User: The target is a STAS domain-containing protein from Actinomycetota.

Target sequence: MSLRVSTQEIGRHLVLAFDGALDLSSLPRFSDALTKHLRPSMSAVLDLDGITVLDDAAVGILLGVAARRRDAGDPLAVVCTNPDIIDRLRRMGVGAGVPIVSSVLDIASP

Starting minibinder: SLGVVKRMFDDLQYYLKYYREIAKNNGDDDEDAEEELEALAERLTRAILAVRDRLRERERERER

Predicted complex (target, then binder):
């Protein structure tokens, strides 16, 4: 098991944090975690600061979930400070409608 | 386990819709952009199918 998932509520935001690798072997766990924790009518943040490997398929899943939530009016943001991971996210389209920020505090602050 | 695969394919479809919207808004909806999108879709589809095959293999091992 190379992916760990945790949740926290900070303010009115659900923070769903992932640590480890988002690759083909962890993709089902990633998808299940998104389904399990992300509910309608809530603000959510995916914290990817603990991610060291990011497969394009995981980004595709992430963006598909984000797009569905955007259509429903339930925005999703990403926390990440690793420049290699950020570059991969941006190449796949993250940042143009799914903001990437440096810290949960940048989103969850009053 | 087949439920998670269906969800991943559903998510992929939404991603491709989103990708097209971004390309259109940037003025990048020409033939080269569509070819790139089709190549991406094929690559991600193959990845999800590989995950499905691994899940089915593990399920068969657990049943035996």

Expert: All structures and binding effects here are computed predictions, not experimental findings.

User: Predict the consequence of the binder substitutions Y15A, Y18A and L44Q for target engagement.

Expert: Weaker predicted engagement, so the starting design remains the incumbent. On binder helix 1, both tyrosines lose hydrogen bonds to the target backbone and most of their packing around target G60, L63, A67 and M92. On helix 2, Q44 only grazes the target where leucine rested on D56 and A57. Losing two rings may be costly, but no substitution is isolated.

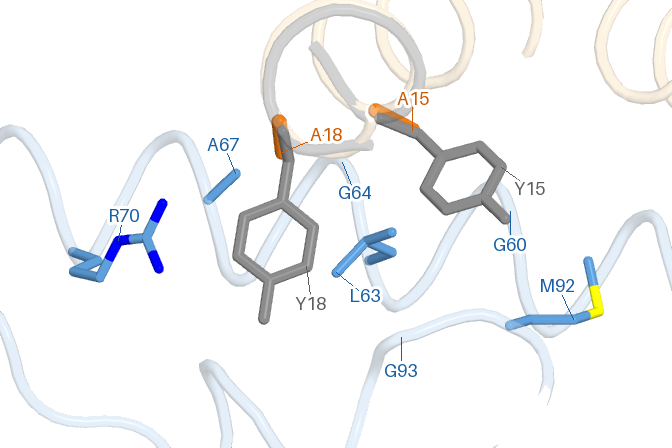
Y15A and Y18A near target L63, A67 and M92, with old side chains gray, new ones orange and target residues blue. In every panel, a dashed line is a polar contact in that particular model; the text goes by what most predictions agree on, which may be fewer bonds.

User: Is D11F likely to harm binding?

Expert: Yes, it is predicted to be very harmful. This helix 1 aspartate touches target I61 and forms a salt bridge with R68. Phenylalanine adds contact with target G64 and V65, but that apparently cannot replace the charge pair. Binder R7 also loses its hydrogen bond to target T35.

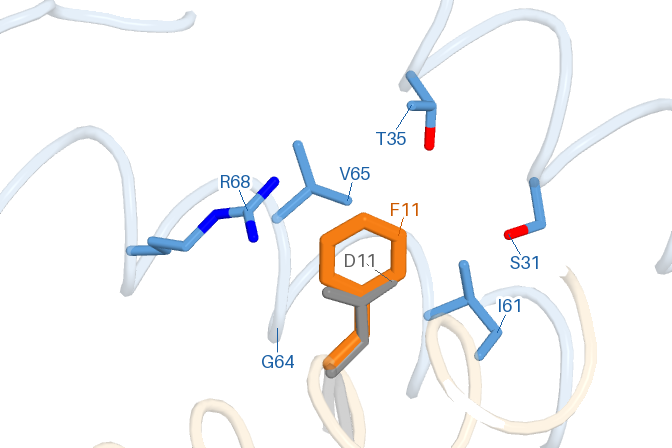
D11F beside target I61, V65 and R68.

User: What is the expected affinity change for L12I?

Expert: A predicted increase, making this candidate the incumbent. The helix 1 leucine has no stable contact, whereas isoleucine lies against target G60 and I61. Branching closer to the backbone may suit the shallow surface over a glycine. Binder Y14 also gains a hydrogen bond to target D71, while binder K17 loses its salt bridge there.

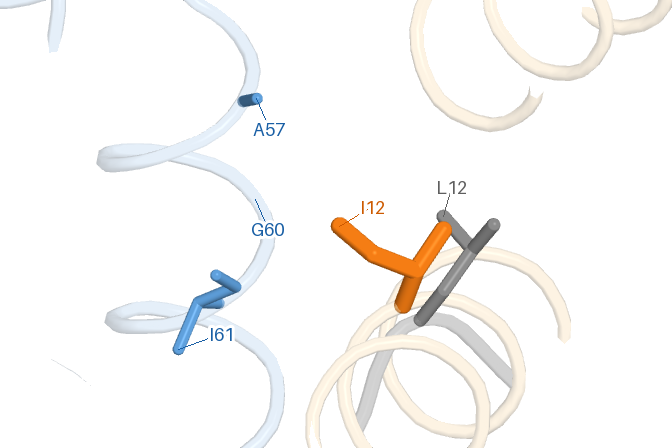
L12I beside target A57, G60 and I61.

User: Predict the consequence of Y15A alone.

Expert: Weaker engagement is expected. Alanine retains target L63 but gives up G60, M92 and the hydrogen bond to the M92 backbone. Binder Y19 picks up that bond and touches L63, seemingly without making up the loss.

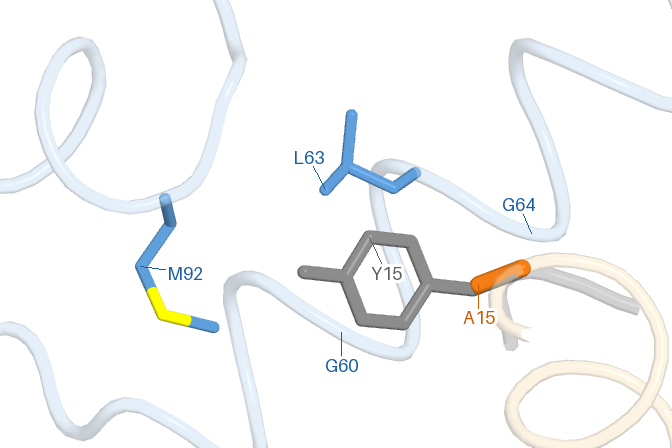
Y15A near target G60, L63 and M92.

User: Are Y15F, I22K and L44M together likely to be harmful?

Expert: Yes, the prediction is unfavorable. F15 lacks the hydroxyl that bonds to the target M92 backbone and keeps only L63. K22, on helix 1, is as peripheral as the isoleucine, and M44 trades target A57 for G60. The missing hydroxyl may matter, though the effects cannot be separated.

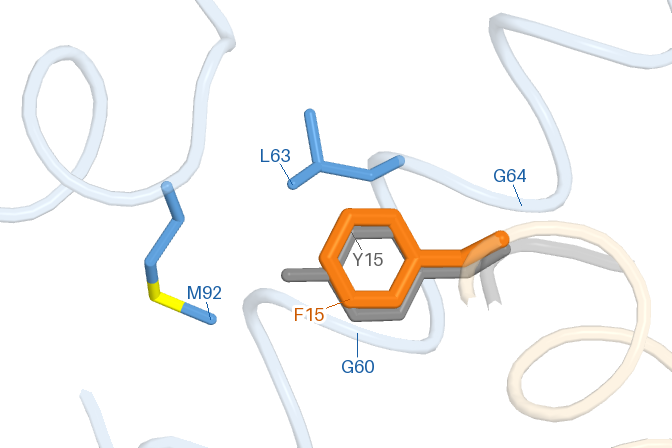
Y15F near target G60, L63 and M92.

User: What affinity change is expected for D11L?

Expert: A predicted decrease. Leucine touches target I61 and V65, but the R68 salt bridge disappears, and binder R7 loses hold of target T35. Both hydrophobic replacements fare worse than aspartate, suggesting that its charge matters.

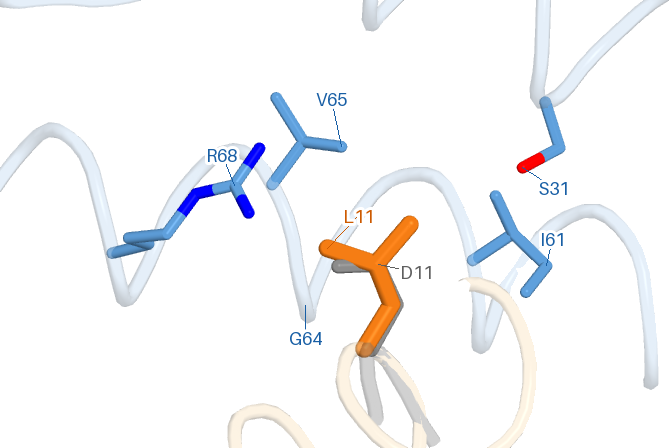
D11L beside target I61, V65 and R68.

User: Predict how Y15A, Y19I and L44Q affect engagement.

Expert: Stronger predicted engagement, and all three join L12I in the incumbent. A15 sits against target G60 and L63, having lost M92. Position 19, one turn along helix 1, moves from target V94 to L63. Q44 keeps leucine's contacts with target D56 and A57 and adds a hydrogen bond to the D56 backbone. Binder R7 also gains a bond to target S31.

Y15A alone is unfavorable, so its effect seems to depend on its neighbors. Perhaps the small alanine lets I19 and Y18 close around target L63, but neither Y19I nor L44Q can be credited separately.

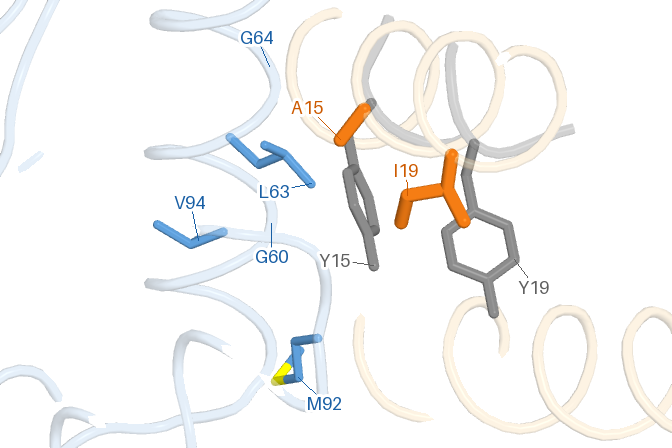
Y15A and Y19I near target G60, L63, M92 and V94.

User: Is I22R likely to hurt binding?

Expert: No, it is predicted to be neutral, and the incumbent stays. I22 has no lasting contact. Arginine reaches target A96 but also approaches the positive R70, so packing and repulsion may cancel.

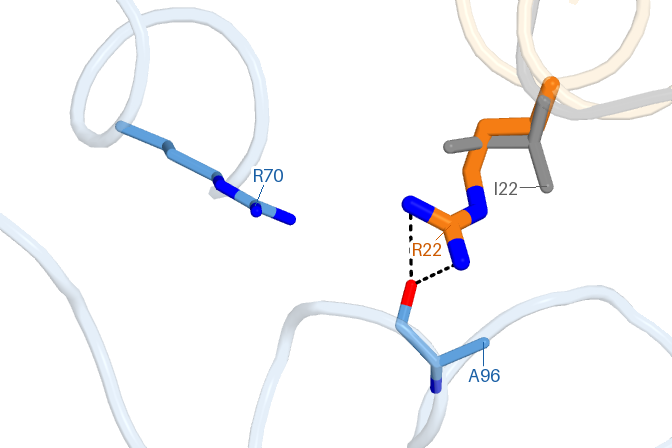
I22R near target R70 and A96.

User: What is the expected affinity change for R43D?

Expert: A large predicted decrease. This helix 2 arginine forms a salt bridge with target D56, whereas aspartate carries the same charge as D56 and makes no stable contact. Binder L40 and Q44 also stop packing there, suggesting that the charge pair steadies this stretch of helix.

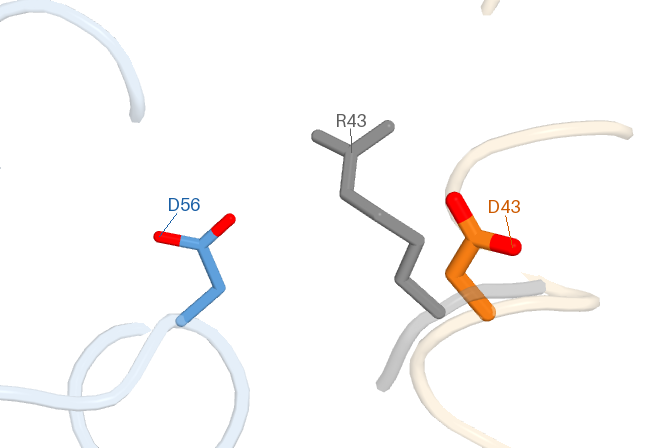
R43D near target D56.

User: Predict the consequence of K6P.

Expert: Essentially no change in predicted engagement, so it is not kept. Neither residue has a stable target contact. Proline usually disrupts helices, but may be tolerated this early in helix 1.

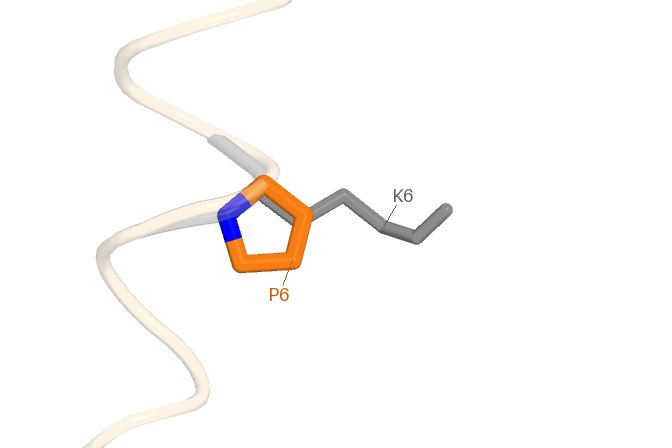
K6P, with no target residue close enough to draw.

User: Are V4I, I12K and Y14F likely to be harmful?

Expert: Yes, severely so in the prediction, which yields no reliable bound arrangement. In the incumbent, these helix 1 positions meet target P28, G60 and the A67, R68 and D71 patch, respectively. K12 would bring charge to a nonpolar spot, and F14 cannot hydrogen bond to D71, but the cause is unresolved.

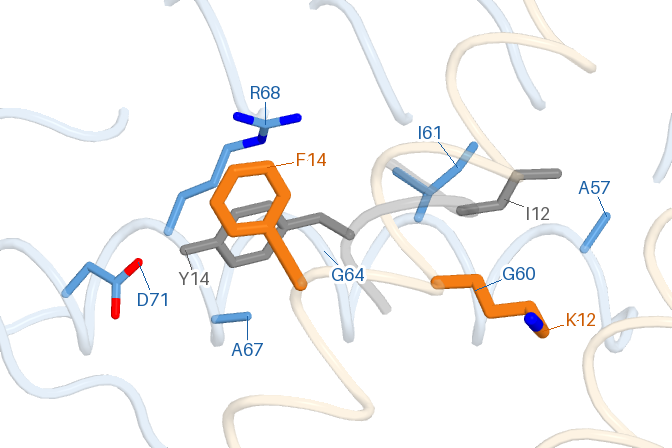
I12K and Y14F with target G60, A67, R68 and D71.

User: What affinity change is expected for R7Y, L40F and A47Q?

Expert: A steep predicted drop. On helix 1, Y7 still touches target T35 but loses arginine's salt bridge to D32 and hydrogen bonds to S31 and T35. On helix 2, F40 keeps target M92 but loses D56, while Q47 settles on L24 and A57, which alanine only brushes. The lost polar network is a plausible cause, though not an isolated one.

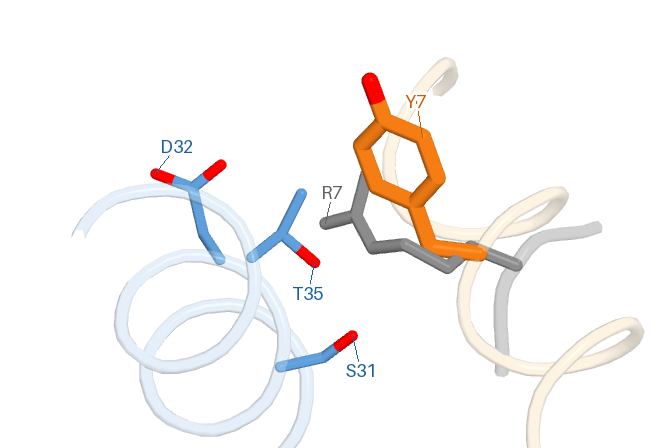
R7Y beside target S31, D32 and T35.

User: Predict the consequence of I12L, Y14Q and I22Q.

Expert: Much weaker predicted engagement, with no dependable placement on the target. The candidate reverses the favorable L12I and removes the ring that lies on target A67 and R68, while position 22 has no stable contact to lose. The first two are likelier causes, but there are no new contacts to judge by.

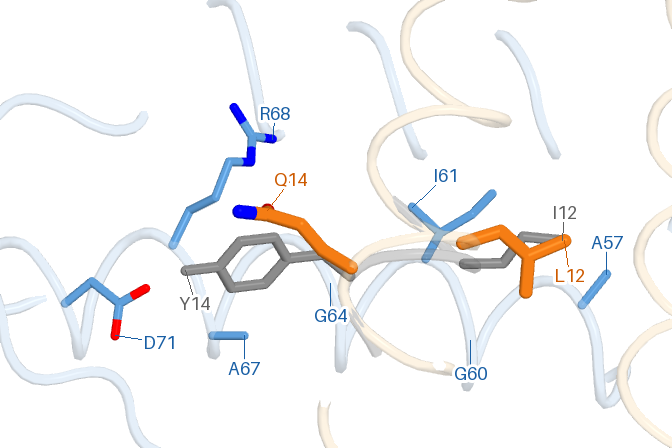
I12L and Y14Q with target G60, A67, R68 and D71.

User: Is R56I in the binder likely to be harmful?

Expert: No, the predicted effect is neutral, and it is not carried forward. This helix 2 position makes no stable target contact with either side chain.

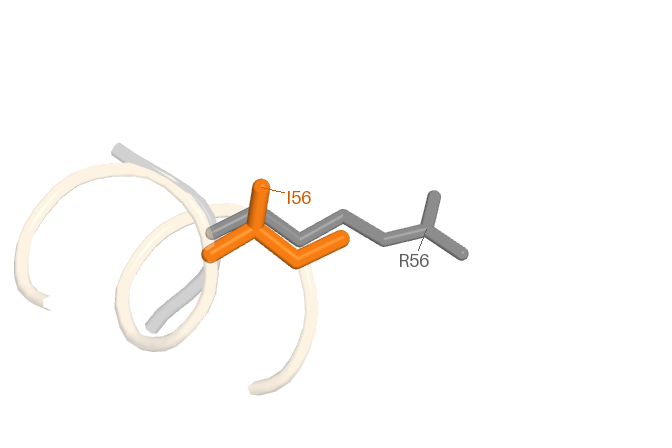
Binder R56I, with no target residue near enough to draw.

User: What is the expected affinity change for A15F, I22L and N26L?

Expert: A large predicted decrease. F15 adds target M92 to alanine's G60 and L63, but binder Y18 and I19 both lose L63. Farther along helix 1, L22 only skims target V94, and position 26 remains out of contact. The ring may crowd out its neighbors, although the two leucines could also contribute.

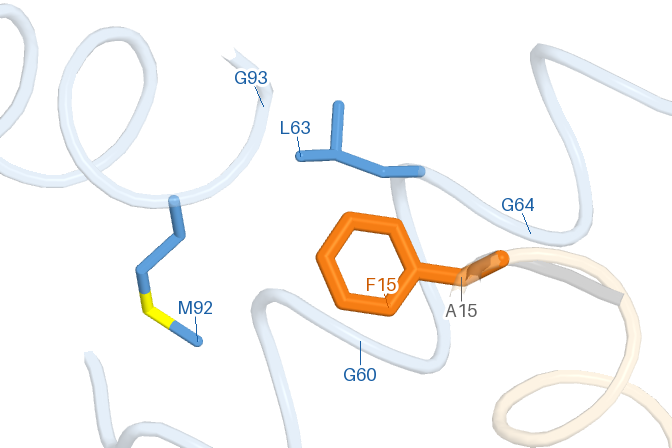
A15F beside target G60, L63 and M92.

User: Predict the consequence of D28L.

Expert: Far weaker engagement is expected. Neither side chain at this binder loop position holds a target contact, yet binder L40 and Q44 stop packing on target D56. Direct contacts do not explain this; the aspartate may help the loop position helix 2.

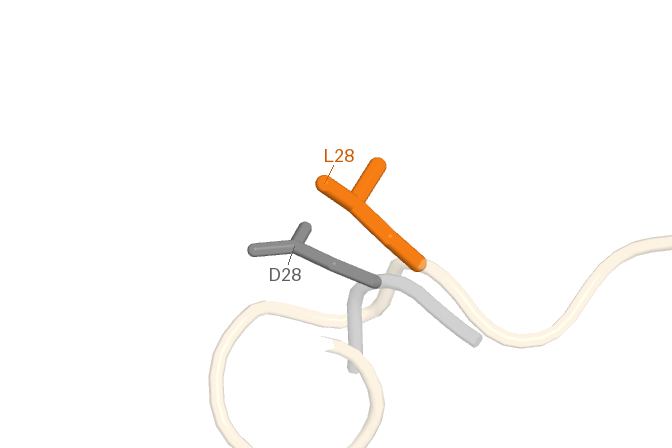
D28L, with no target residue close enough to draw.

User: Are V4A, Y14V and I19S likely to harm binding?

Expert: Yes, they are predicted to be very harmful. A4 loosens on target P28, and S19 hardly reaches L63. V14 touches target G64 and R68 but loses A67 and the D71 hydrogen bond. All three side chains shrink, so the loss may be shared along helix 1.

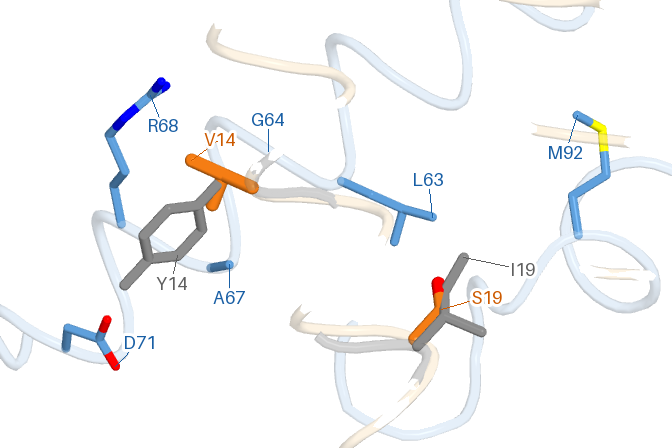
Y14V and I19S near target L63, A67, R68 and D71.

User: What affinity change is expected for A47G?

Expert: None to speak of is predicted, so alanine stays. Its methyl only brushes target L24, D55 and A57, and glycine still grazes L24, so there seems little to lose.

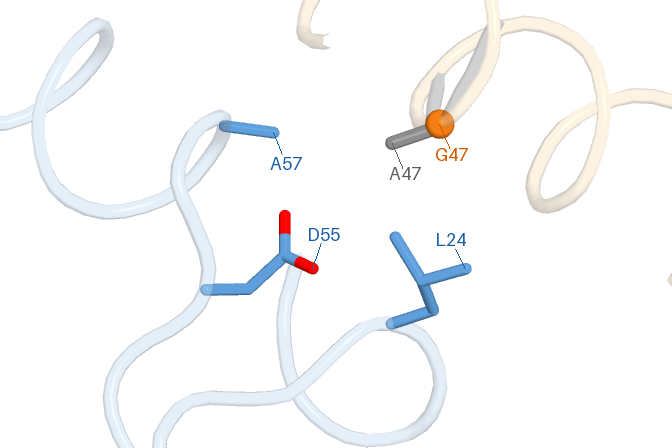
A47G near target L24, D55 and A57.

User: Predict the consequence of I12E.

Expert: Much weaker predicted engagement. Glutamate loses isoleucine's contact with target G60, probably because a carboxylate suits this nonpolar spot poorly. Binder L40 and Q44 also stop packing on target D56, and target D71 trades its hydrogen bond with binder Y14 for a salt bridge with binder K17.

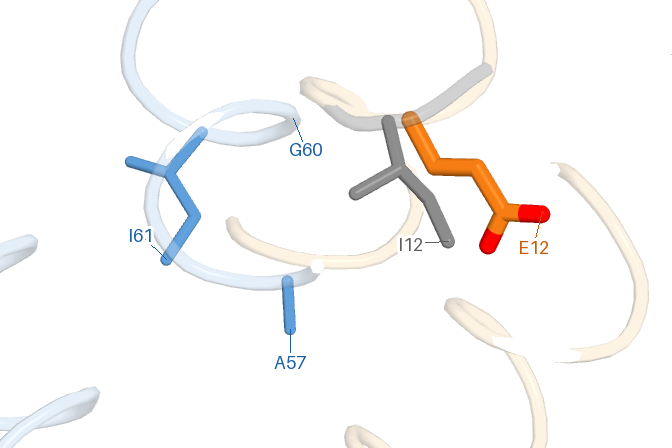
I12E near target A57, G60 and I61.

User: Which design is best overall?

Expert: The incumbent carrying L12I, Y15A, Y19I and L44Q. It is predicted to bind far better than the starting design, and its interface is modelled with confidence.

Final sequence: SLGVVKRMFDDIQYALKYIREIAKNNGDDDEDAEEELEALAERQTRAILAVRDRLRERERERER

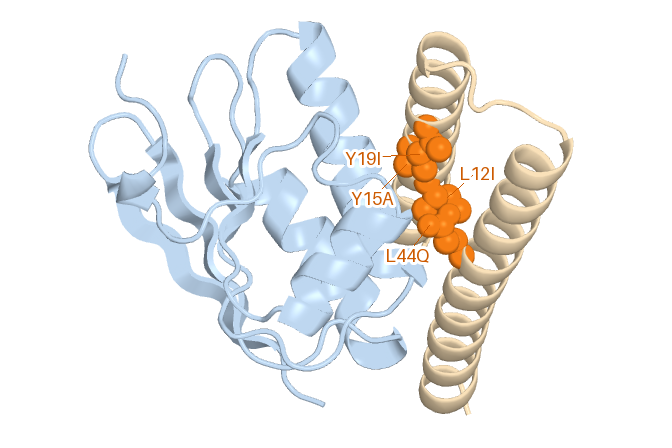
The final complex, with the target pale blue, the binder pale orange and side chains that differ from the start as orange spheres.

User: What does this target want from a binder?

Expert: The predictions favor a nonpolar center flanked by complementary charges. Binder I12, A15, Y18 and I19 cover target G60, L63 and A67, while V4, M8 and V51 cover L24, L27, P28 and I61, and L40 meets M92. Position 12 does best as isoleucine. A small residue at 15 is favored only in the combination with I19 and Q44, the latter bonding to the target D56 backbone.

Around that center, the predictions favor acidic binder D11 opposite target R68 and basic binder R43 opposite target D56. Binder R7 against target D32, and Y14 against target R68 and D71, also look worth keeping, though that evidence comes from combined substitutions.

They disfavor trading salt bridges for hydrophobic bulk, putting charge at binder position 12, and placing leucine at loop position 28. The single substitutions at binder positions 6, 22, 47 and 56 make little predicted difference.